Side-chain swaps in a nanobody against a plant PfkB kinase

A leucine on a helix, flanked by other hydrophobic side chains and a nearby arginine, marks this site on the carbohydrate kinase PfkB domain-containing protein from flowering plants (Mesangiospermae). The binder is a nanobody, numbered sequentially along its chain. All structures and binding outcomes here are computed, and none has been checked by experiment.

Target: MLQADGSNSIIIVGGANMSCWPDPLRGQDLELLSKAAVLLLQREVPDRVNVLAARAAKKSGVPVILDVGGVESPIPKELMDCVDILSPNETELARLTGMPTESFEEIAGAVVKCHEMGVKQVLVKLGAKGSAFFVEGEEPIRQPIIPAALVVDTTGAGDTFTAAFAVALVEGKPRRECLKFAAAAASLCVQVKGAIPSMPERKAVEELLESL

Starting binder: QVQLVESGGGPVEAGGSLRLSCAASGRTDDIIVMAWFRQAPGKEREFLSVLRWGSGSTSIADSVKGRFTMSRDPAKITVYLQMNGLKPEDTAVYYCAAILPGGSRVPFWPSNYKDWGQGTQVTVSS

This is the structural model for those sequences.
């Protein structure tokens, strides 16, 4: 799935088309990737496709965010070497590292393992406990959950969070504001029924942030 | 490292235009991206734009989209920031920065940059 918004394009390689992905990617797809502001990848996409996309992005100076989900198998080293921001939830982080994630201290310990695997920046989605952004050698930035007036359907909240984080990122917001924007988007997402992932409208996210 | 030298700042009236330049020297063959940031008094450095050196493609912050444009001259290893429709809120020190291999490639945050210019002052009067 490819999205563009004027001068700041976000490219999402989505899992809905896993069986249809060519090997290798088309030349025009690779050229589009080289001009993107950020590349979002998911593990539901075949590893070979993700590696090709991530390598093209790395070569072109395009940062790569890997949403850790779907496949339980280990992340290939080829892919990890190209990832700038790893985005797991608690369960995925525990699986990746073999370490407990019951407390924030345990989560921070597991993130150190991710740093040892070569990823300096880790965006941990904590569900009802909010989120945290870790950078090797720095204090983590924690974002509390932004409460929803009514929780209807949590499906897609993690995907919405990561996508909203990327939107704020390419707009040039500081890390703390990126987290808050993503939390607001996820809060709105859980208030709507949907089998199809939908990003809340920007105006709605901004109105929520203003009311806080 | 690289050495980065900004120029082109100065006073300008609201609604006016300026073009900033940043010339790179030293180990320029390894540059991955070059970027513009600014810092208004009492504020943190703010991302404005980045140019990916290999492709020439740019990303620009939402706050200045439509008014600021980034470009380059590869022969001079120089990037430019064309600033139009300037407002008093644009008053700041403008910084050029670069990312070389071995660091983070996320270009939107100042903490990911090790190579910075000295800055050039832009002052927009009403």
């Amino acid at each position: 799935m490819l999205q563009a918004d004027g001068s700041n394009s976000i490219i999402i390689v989505g899992g809905a088309n896993m069986s249809c992905w060519p090997d290798p990617l088309r030349g025009q797809d690779l050229e589009l990737l080289s001009k993107a502001a950020v590349l979002l990848l998911q593990r539901e996409v075949p590893d070979r496709v993700n590696v090709l996309a991530a390598r093209a992005a790395k070569k072109s100076g395009v940062p790569v965010i890997l949403d850790v989900g779907g496949v339980e198998s280990p992340i290939p080293k080829e892919l990890m070497d190209c990832v700038d921001i790893l985005s797991p939830n608690e369960t995925e982080l525990a699986r990746l590292t073999g370490m407990p994630t019951e407390s924030f201290e345990e989560i921070a310990g597991a993130v150190v393992k991710c740093h040892e695997m070569g990823v300096k920046q880790v965006l941990v989605k904590l569900g009802a406990k909010g989120s945290a952004f870790f950078v090797e050698g720095e204090e983590p930035i924690r974002q509390p959950i932004i409460p929803a007036a009514l929780v209807v359907d949590t499906t897609g909240a993690g995907d919405t969070f990561t996508a909203a984080f990327a939107v704020a990122l390419v707009e040039g917001k500081p890390r703390r504001e990126c987290l808050k924007f993503a939390a607001a988007a996820a809060s709105l997402c859980v208030q709507v029924k949907g089998a199809i992932p939908s990003m809340p409208e920007r105006k709605a996210v901004e109105e929520l942030l203003e009311s806080l | 490292q690289v050495q980065l030298v900004e120029s082109g700042g100065g006073p300008v009236e609201a609604g006016g235009s300026l073009r900033l330049s940043c010339a790179a020297s030293g180990r320029t063959d390894d540059i991955i991206v070059m970027a513009w940031f600014r810092q208004a008094p009492g504020k943190e450095r703010e991302f404005l734009s980045v140019l990916r050196w290999g492709s020439g493609s740019t990303s620009i912050a939402d706050s200045v989209k439509g008014r600021f444009t980034m470009s380059r001259d590869p022969a001079k290893i120089t990037v430019y920031l064309q600033m139009n429709g300037l407002k008093p809120e644009d008053t700041a020190v403008y910084y050029c920065a670069a990312i070389l291999p071995g660091g983070s490639r996320v270009p939107f945050w100042p903490s990911n940059y090790k190579d910075w210019g000295q800055g050039t002052q832009v002052t927009v009067s009403s």

The binder's CDR3 loop lies over that leucine, target Leu169, and reaches target Asp84 and Gln121. CDR2 meets the target around Ala36 and Gly61, and the framework touches target Asn8, Glu171 and Gly172. Each mutant is made from the running best, initially the starting binder, and compared with it.

The first mutant is p.Pro107Ala, at a CDR3 proline resting on target Pro63. Put simply, the swap is predicted to leave the binder sticking just as before. Ala107 has no steady contact, but binder Arg105 now lies against target Gly61 and Pro63, perhaps compensating. The starting binder is retained.

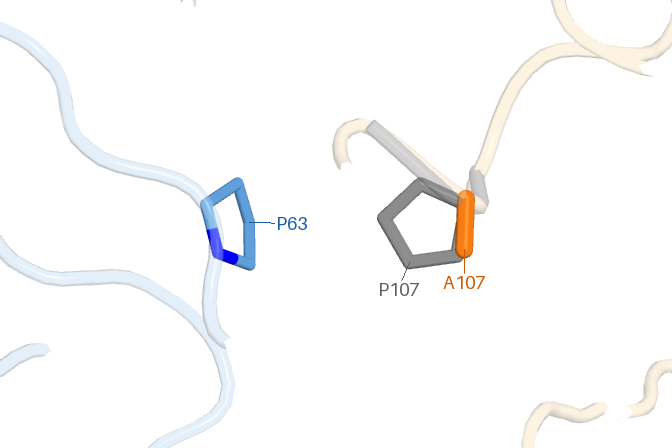
The swap p.Pro107Ala near target Pro63, with the old side chain gray, the new one orange and target residues blue. These views use one predicted model apiece and draw its polar contacts as dashes; the description keeps to bonds found in a majority of the models.

In p.Ser111Glu, the CDR3 serine being replaced only grazes target Glu138 and Arg175. It seems from the prediction that this swap favors binding. Glu111 lies against target Arg175 and forms a salt bridge with it, probably because the longer, acidic side chain reaches a charge that serine cannot pair with. Binder Lys65 also gains a salt bridge to target Asp5. This mutant becomes the running best.

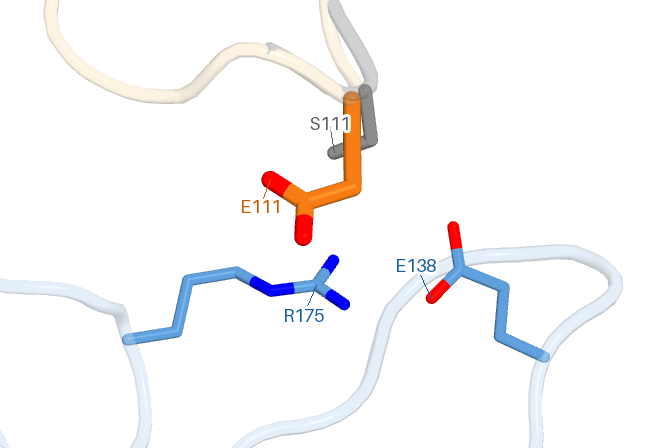
The swap p.Ser111Glu with target Glu138 and Arg175.

CDR2 Ser59 hydrogen-bonds to the backbone of target Ser7. Once p.Ser59Asn is introduced, the modelled binder is neither tighter nor weaker. Asn59 settles against target Ala37 instead, and binder Ile60 loses its backbone hydrogen bond to target Asn8. New packing may offset the lost bonds, and the swap is not kept.

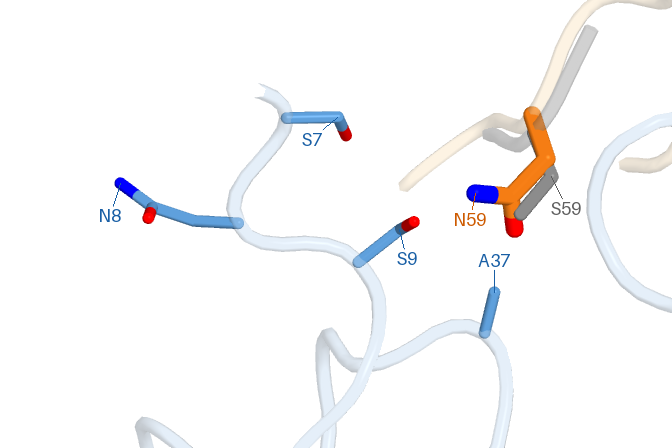
The swap p.Ser59Asn with target Ser7, Asn8 and Ala37.

The mutant p.Ser59Arg/p.Trp109Arg changes the same serine and a CDR3 tryptophan. Trp109 nestles among target Ile85, Phe133, Phe165, Leu169, Pro174, Arg175 and Cys178 and hydrogen-bonds to the Lys173 backbone. The predicted consequence is greatly weakened binding, with no reliable placement on the target. A positive charge probably suits this hydrophobic pocket beside target Arg175 poorly, though Arg59 may share the blame. Both swaps are dropped.

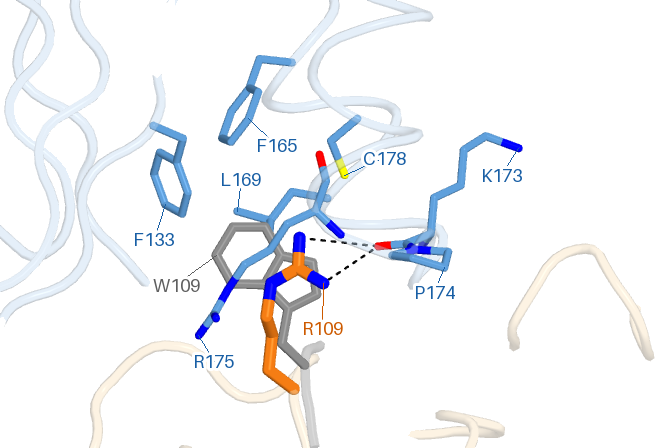
The swap p.Trp109Arg with target Phe133, Phe165, Leu169 and Arg175.

In p.Gly54Arg/p.Ser104Thr/p.Trp109Phe, the pocket tryptophan changes along with CDR2 Gly54, which has no steady contact, and CDR3 Ser104, which hydrogen-bonds to target Gln121. Put simply, the combination is predicted to make the binder stick more tightly. Arg54 lies along target Lys59 despite their like charges, and Thr104 rests on target Gln121. Phe109 gives up the hydrogen bond but still meets target Phe133, Leu169, Arg175 and Cys178, so a smaller aromatic ring appears sufficient. The gain cannot be assigned to one swap, and all three enter the running best.

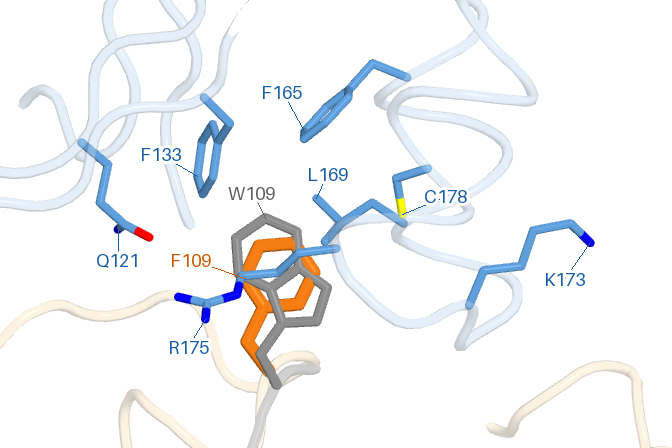
The swap p.Trp109Phe with target Phe133, Leu169, Arg175 and Cys178.

The swap p.Val33Leu enlarges a CDR1 residue that just brushes target Gly61. In the running best, it seems unfavorable to predicted binding. Leu33 comes no more firmly into contact, while binder Ser55 loses its hydrogen bond to target Ser34 and binder Val106 leaves target Leu169. Other contacts form around target Asp84 and Gln121, so the cause is unclear and may be indirect. Valine stays.

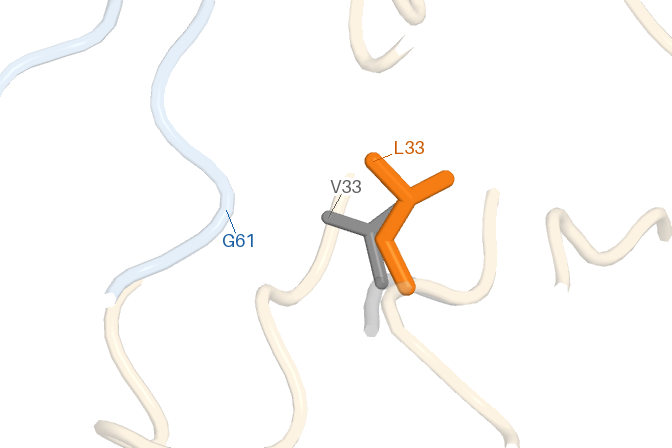
The swap p.Val33Leu beside target Gly61.

The mutant p.Ser55Thr/p.Pro107Ala alters CDR2 Ser55, hydrogen-bonded to the backbone of target Ser34, and the proline on target Pro63. With both introduced, the binder is expected to be tighter. Thr55 shifts onto target Ser60, and Ala107 again lacks a steady partner. CDR2 loses contacts with target Lys35 and Ala36, but binder Gly102 and Thr104 gain hydrogen bonds to target Lys120 and Asp84, respectively, suggesting that CDR3 seats better. Ala107 alone was neutral in an earlier background, which hints at a role for Thr55 without isolating it. Both are carried forward.

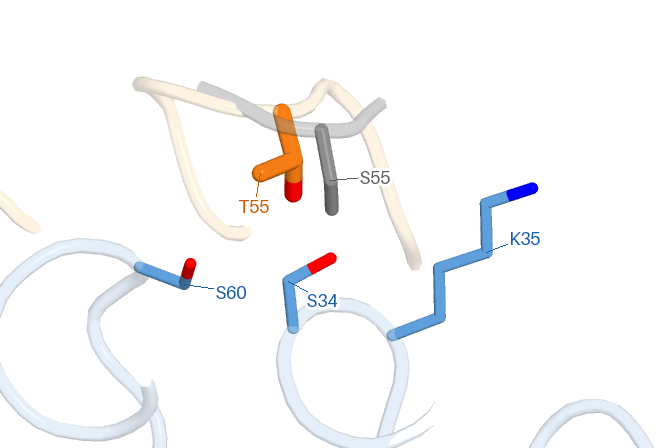
The swap p.Ser55Thr with target Ser34, Lys35 and Ser60.

Next, p.Phe108Val shrinks a CDR3 residue that covers target Ala37, Leu169 and Val170. The computed consequence is preserved binding. Val108 touches target Leu169 and Gly172, while binder Val106 and Phe109 pick up target Leu169 and Pro174, respectively. A smaller hydrophobic residue apparently serves here when its neighbors fill in. The running best keeps phenylalanine.

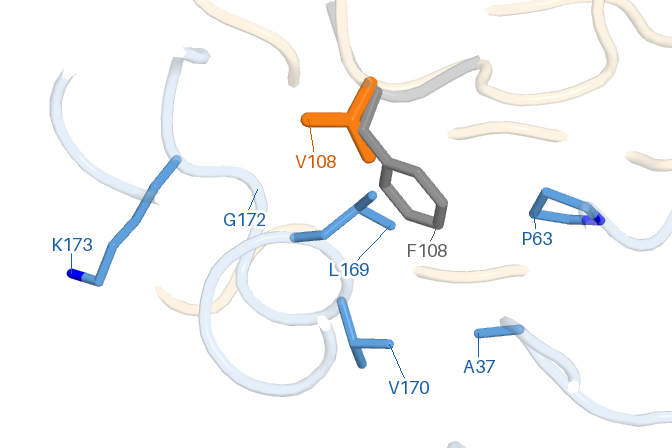
The swap p.Phe108Val with target Ala37, Leu169, Val170 and Gly172.

The mutant p.Phe108Leu/p.Glu111Pro replaces that phenylalanine and the glutamate paired with target Arg175. Put simply, the model has this binder sticking far less tightly. Leu108 retains only target Leu169. Pro111 touches target Glu138 and Arg175 without a salt bridge, and the hydrogen bonds from binder Gly102 and Thr104 disappear. Since valine is tolerated at 108, proline is the likelier culprit, removing a charge and restricting the backbone, but neither swap is tested alone. Neither is kept.

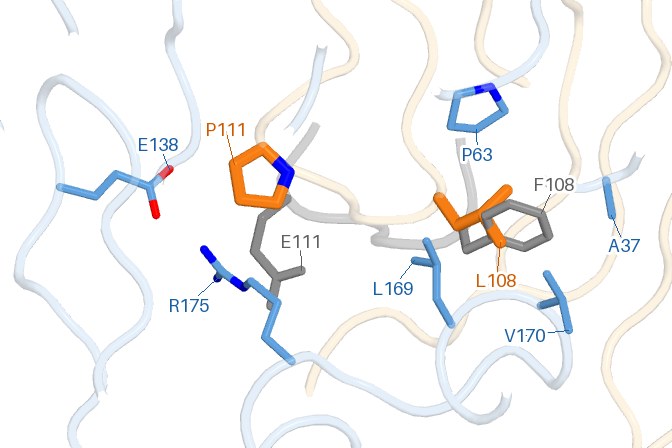
The swaps p.Phe108Leu/p.Glu111Pro with target Ala37, Glu138, Leu169 and Arg175.

In p.Arg52Asn/p.Glu111Tyr, the glutamate's salt bridge is again involved, together with CDR2 Arg52, which lies on target Gly61 and Val62. The pair seems highly unfavorable to predicted binding, and no trustworthy complex emerges. Tyrosine cannot supply the negative charge, and asparagine may be too short to replace arginine's packing. Either could matter, and the running best stands.

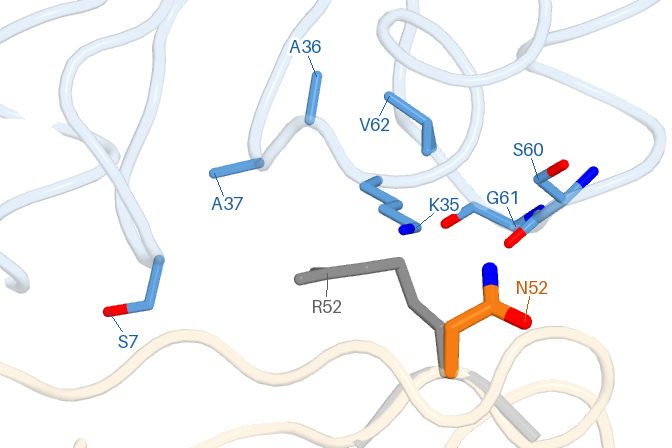
The swap p.Arg52Asn, laid onto the earlier design's pose, with target Ala36, Gly61 and Val62.

The mutant p.Thr104Ser/p.Glu111Ser restores two original serines, replacing the threonine that hydrogen-bonds to target Asp84 and Gln121 and the glutamate at target Arg175. Once they are introduced, the binder is predicted to be weaker. Ser104 keeps only the bond to target Gln121, and Ser111 scarcely reaches the target. The loss fits the earlier benefit of Glu111, although position 104 may contribute. Both swaps are discarded.

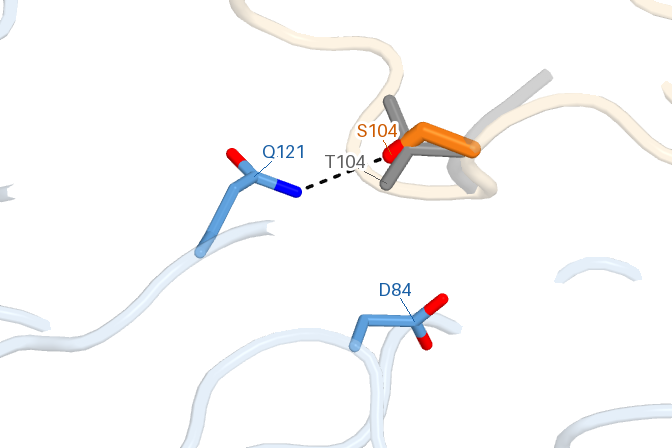
The swap p.Thr104Ser with target Asp84 and Gln121.

The swap p.Val33Leu returns, now in a binder carrying Thr55 and Ala107, where valine still only skims target Gly61. The modelled consequence is preserved binding. Leu33 is equally peripheral, and no other contact changes. Its earlier cost may have depended on the background, since the Ser55 hydrogen bond lost then is already absent. Valine is retained.

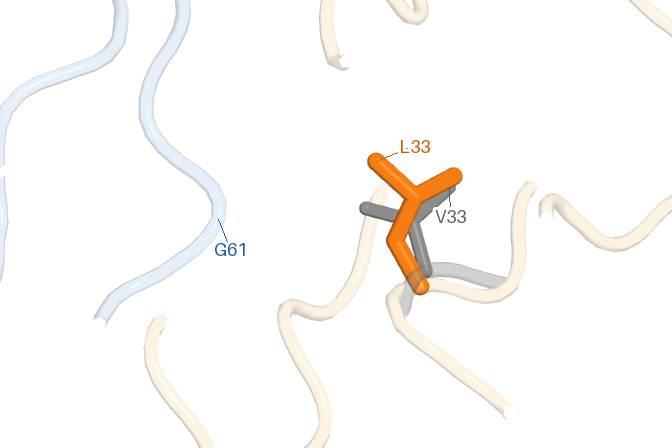
The swap p.Val33Leu with target Gly61.

The mutant p.Phe108Trp/p.Phe109Leu changes both CDR3 phenylalanines, one over target Ala37, Leu169 and Val170, the other in the pocket by target Phe133 and Cys178. Put simply, the pair is expected to make the binder stick much less tightly. Trp108 keeps the old partners and adds target Pro63, while Leu109 no longer reaches target Cys178. Leucine may underfill the pocket, or tryptophan may crowd the loop, but the modest contact changes do not explain so large a loss. Both phenylalanines stay.

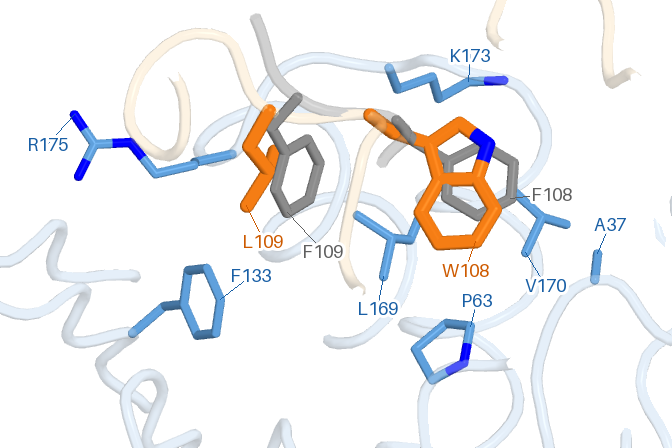
The swaps p.Phe108Trp/p.Phe109Leu with target Pro63, Phe133, Leu169 and Val170.

In p.Gly103Arg/p.Phe109Leu/p.Glu111Ser, a CDR3 glycine with no steady contact changes along with the pocket phenylalanine and the salt-bridging glutamate. This set seems very unfavorable to computed binding, leaving no dependable docked structure. It removes the ring and the charge that both meet target Arg175, and replacing glycine may also strain the loop. The causes cannot be separated, and none of the swaps is kept.

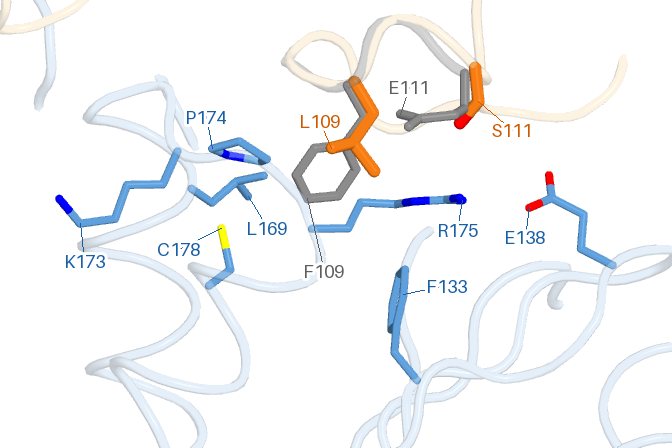
The swaps p.Phe109Leu/p.Glu111Ser, laid onto the earlier design's pose, with target Phe133, Leu169 and Arg175.

CDR3 Arg105 stretches across target Lys58, Gly61, Val62 and Pro63, hydrogen-bonding to the Lys58 backbone and, through its own backbone, to target Asp84. Once p.Arg105Tyr is introduced, the predicted binder is neither tighter nor weaker. Tyr105 still covers target Lys58 and Gly61 and keeps the bond to Asp84. Relief of the like-charge pairing with target Lys58 may balance the lost contacts. Arginine remains in the running best.

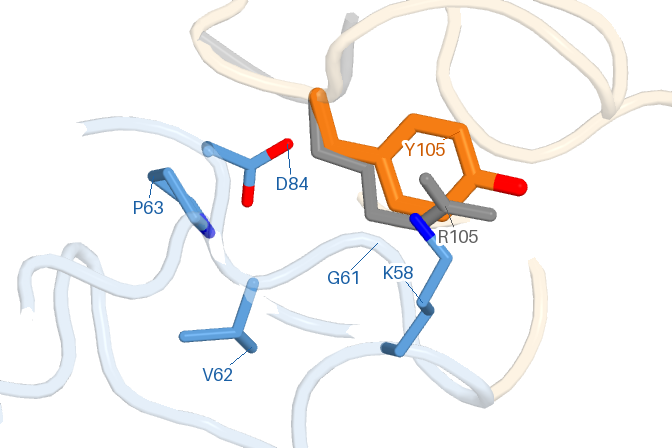
The swap p.Arg105Tyr with target Lys58, Gly61, Pro63 and Asp84.

The mutant p.Ser59Phe/p.Phe108Ser/p.Asn112Phe replaces the serine bonded to target Ser7, the phenylalanine over target Leu169, and a CDR3 asparagine that grazes target Gln121. The expected consequence is severely weakened binding, with no credible binding geometry. Unlike valine, serine offers the target's hydrophobic patch little cover, and either new ring might be hard to accommodate. No single cause is established, and all three swaps are dropped.

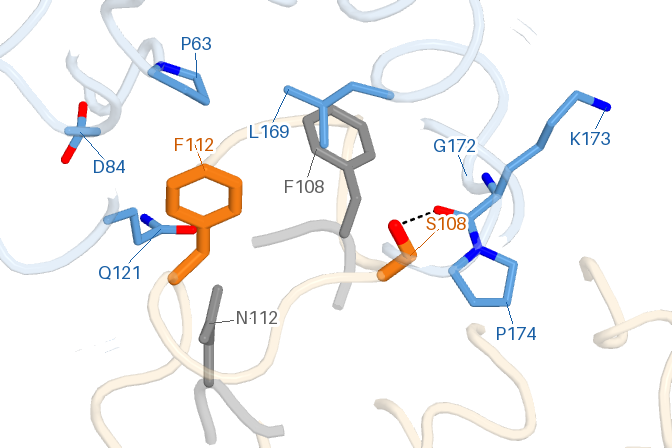
The swaps p.Phe108Ser/p.Asn112Phe with target Pro63, Gln121 and Leu169.

In p.Ile32Ser/p.Thr55Ser/p.Phe109Tyr, the old residues are a CDR1 isoleucine that brushes target Gly61, the threonine on target Ser60, and the pocket phenylalanine. Put simply, these swaps are predicted to make the binder stick far less tightly, and it cannot be placed with confidence. Tyrosine's hydroxyl may fit the hydrophobic pocket poorly, but the two serines could also be responsible. The running best is unchanged.

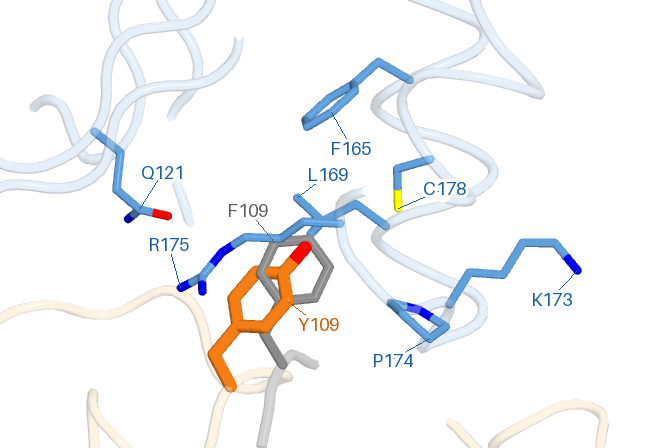
The swap p.Phe109Tyr with target Phe165, Leu169, Arg175 and Cys178.

The overall best is p.Gly54Arg/p.Ser55Thr/p.Ser104Thr/p.Pro107Ala/p.Trp109Phe/p.Ser111Glu. It has a confidently modelled interface and is predicted to bind far better than the starting binder.

Final binder: QVQLVESGGGPVEAGGSLRLSCAASGRTDDIIVMAWFRQAPGKEREFLSVLRWRTGSTSIADSVKGRFTMSRDPAKITVYLQMNGLKPEDTAVYYCAAILPGGTRVAFFPENYKDWGQGTQVTVSS

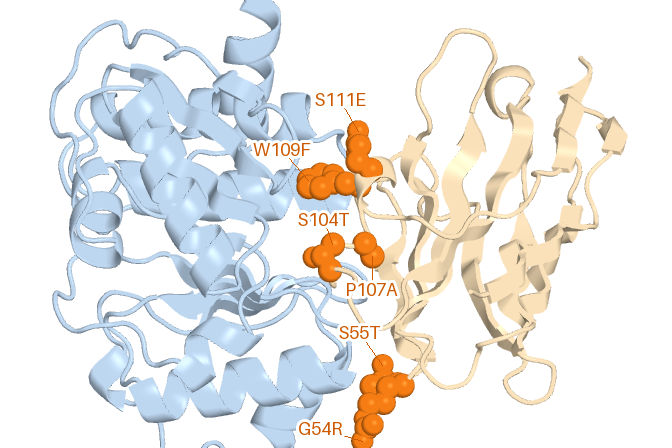
The whole final complex, with the target pale blue, the binder pale orange and the side chains that differ from the start as orange spheres.

For this target, the predictions favor a CDR3 that combines hydrophobic packing with a well-placed negative charge. Glutamate at binder position 111, paired with target Arg175, is the only gain traced to a single swap. At 109, phenylalanine or tryptophan suits the pocket formed by target Phe133, Leu169, Arg175 and Cys178. At 108, phenylalanine or valine covers target Leu169, and 105 accepts arginine or tyrosine along target Lys58. Thr104, bonded to target Asp84 and Gln121, belongs to the favored design, as do CDR2 Arg54 and Thr55 against target Lys59 and Ser60, though their individual contributions are unresolved.

The predictions argue against removing the charge at 111, placing arginine, leucine or tyrosine at 109, making 108 polar, or putting a large residue at 59. Each of these is tested only alongside other swaps, so they are cautions and not firm rules. Enlarging Val33, at the edge of the interface, offers no predicted benefit.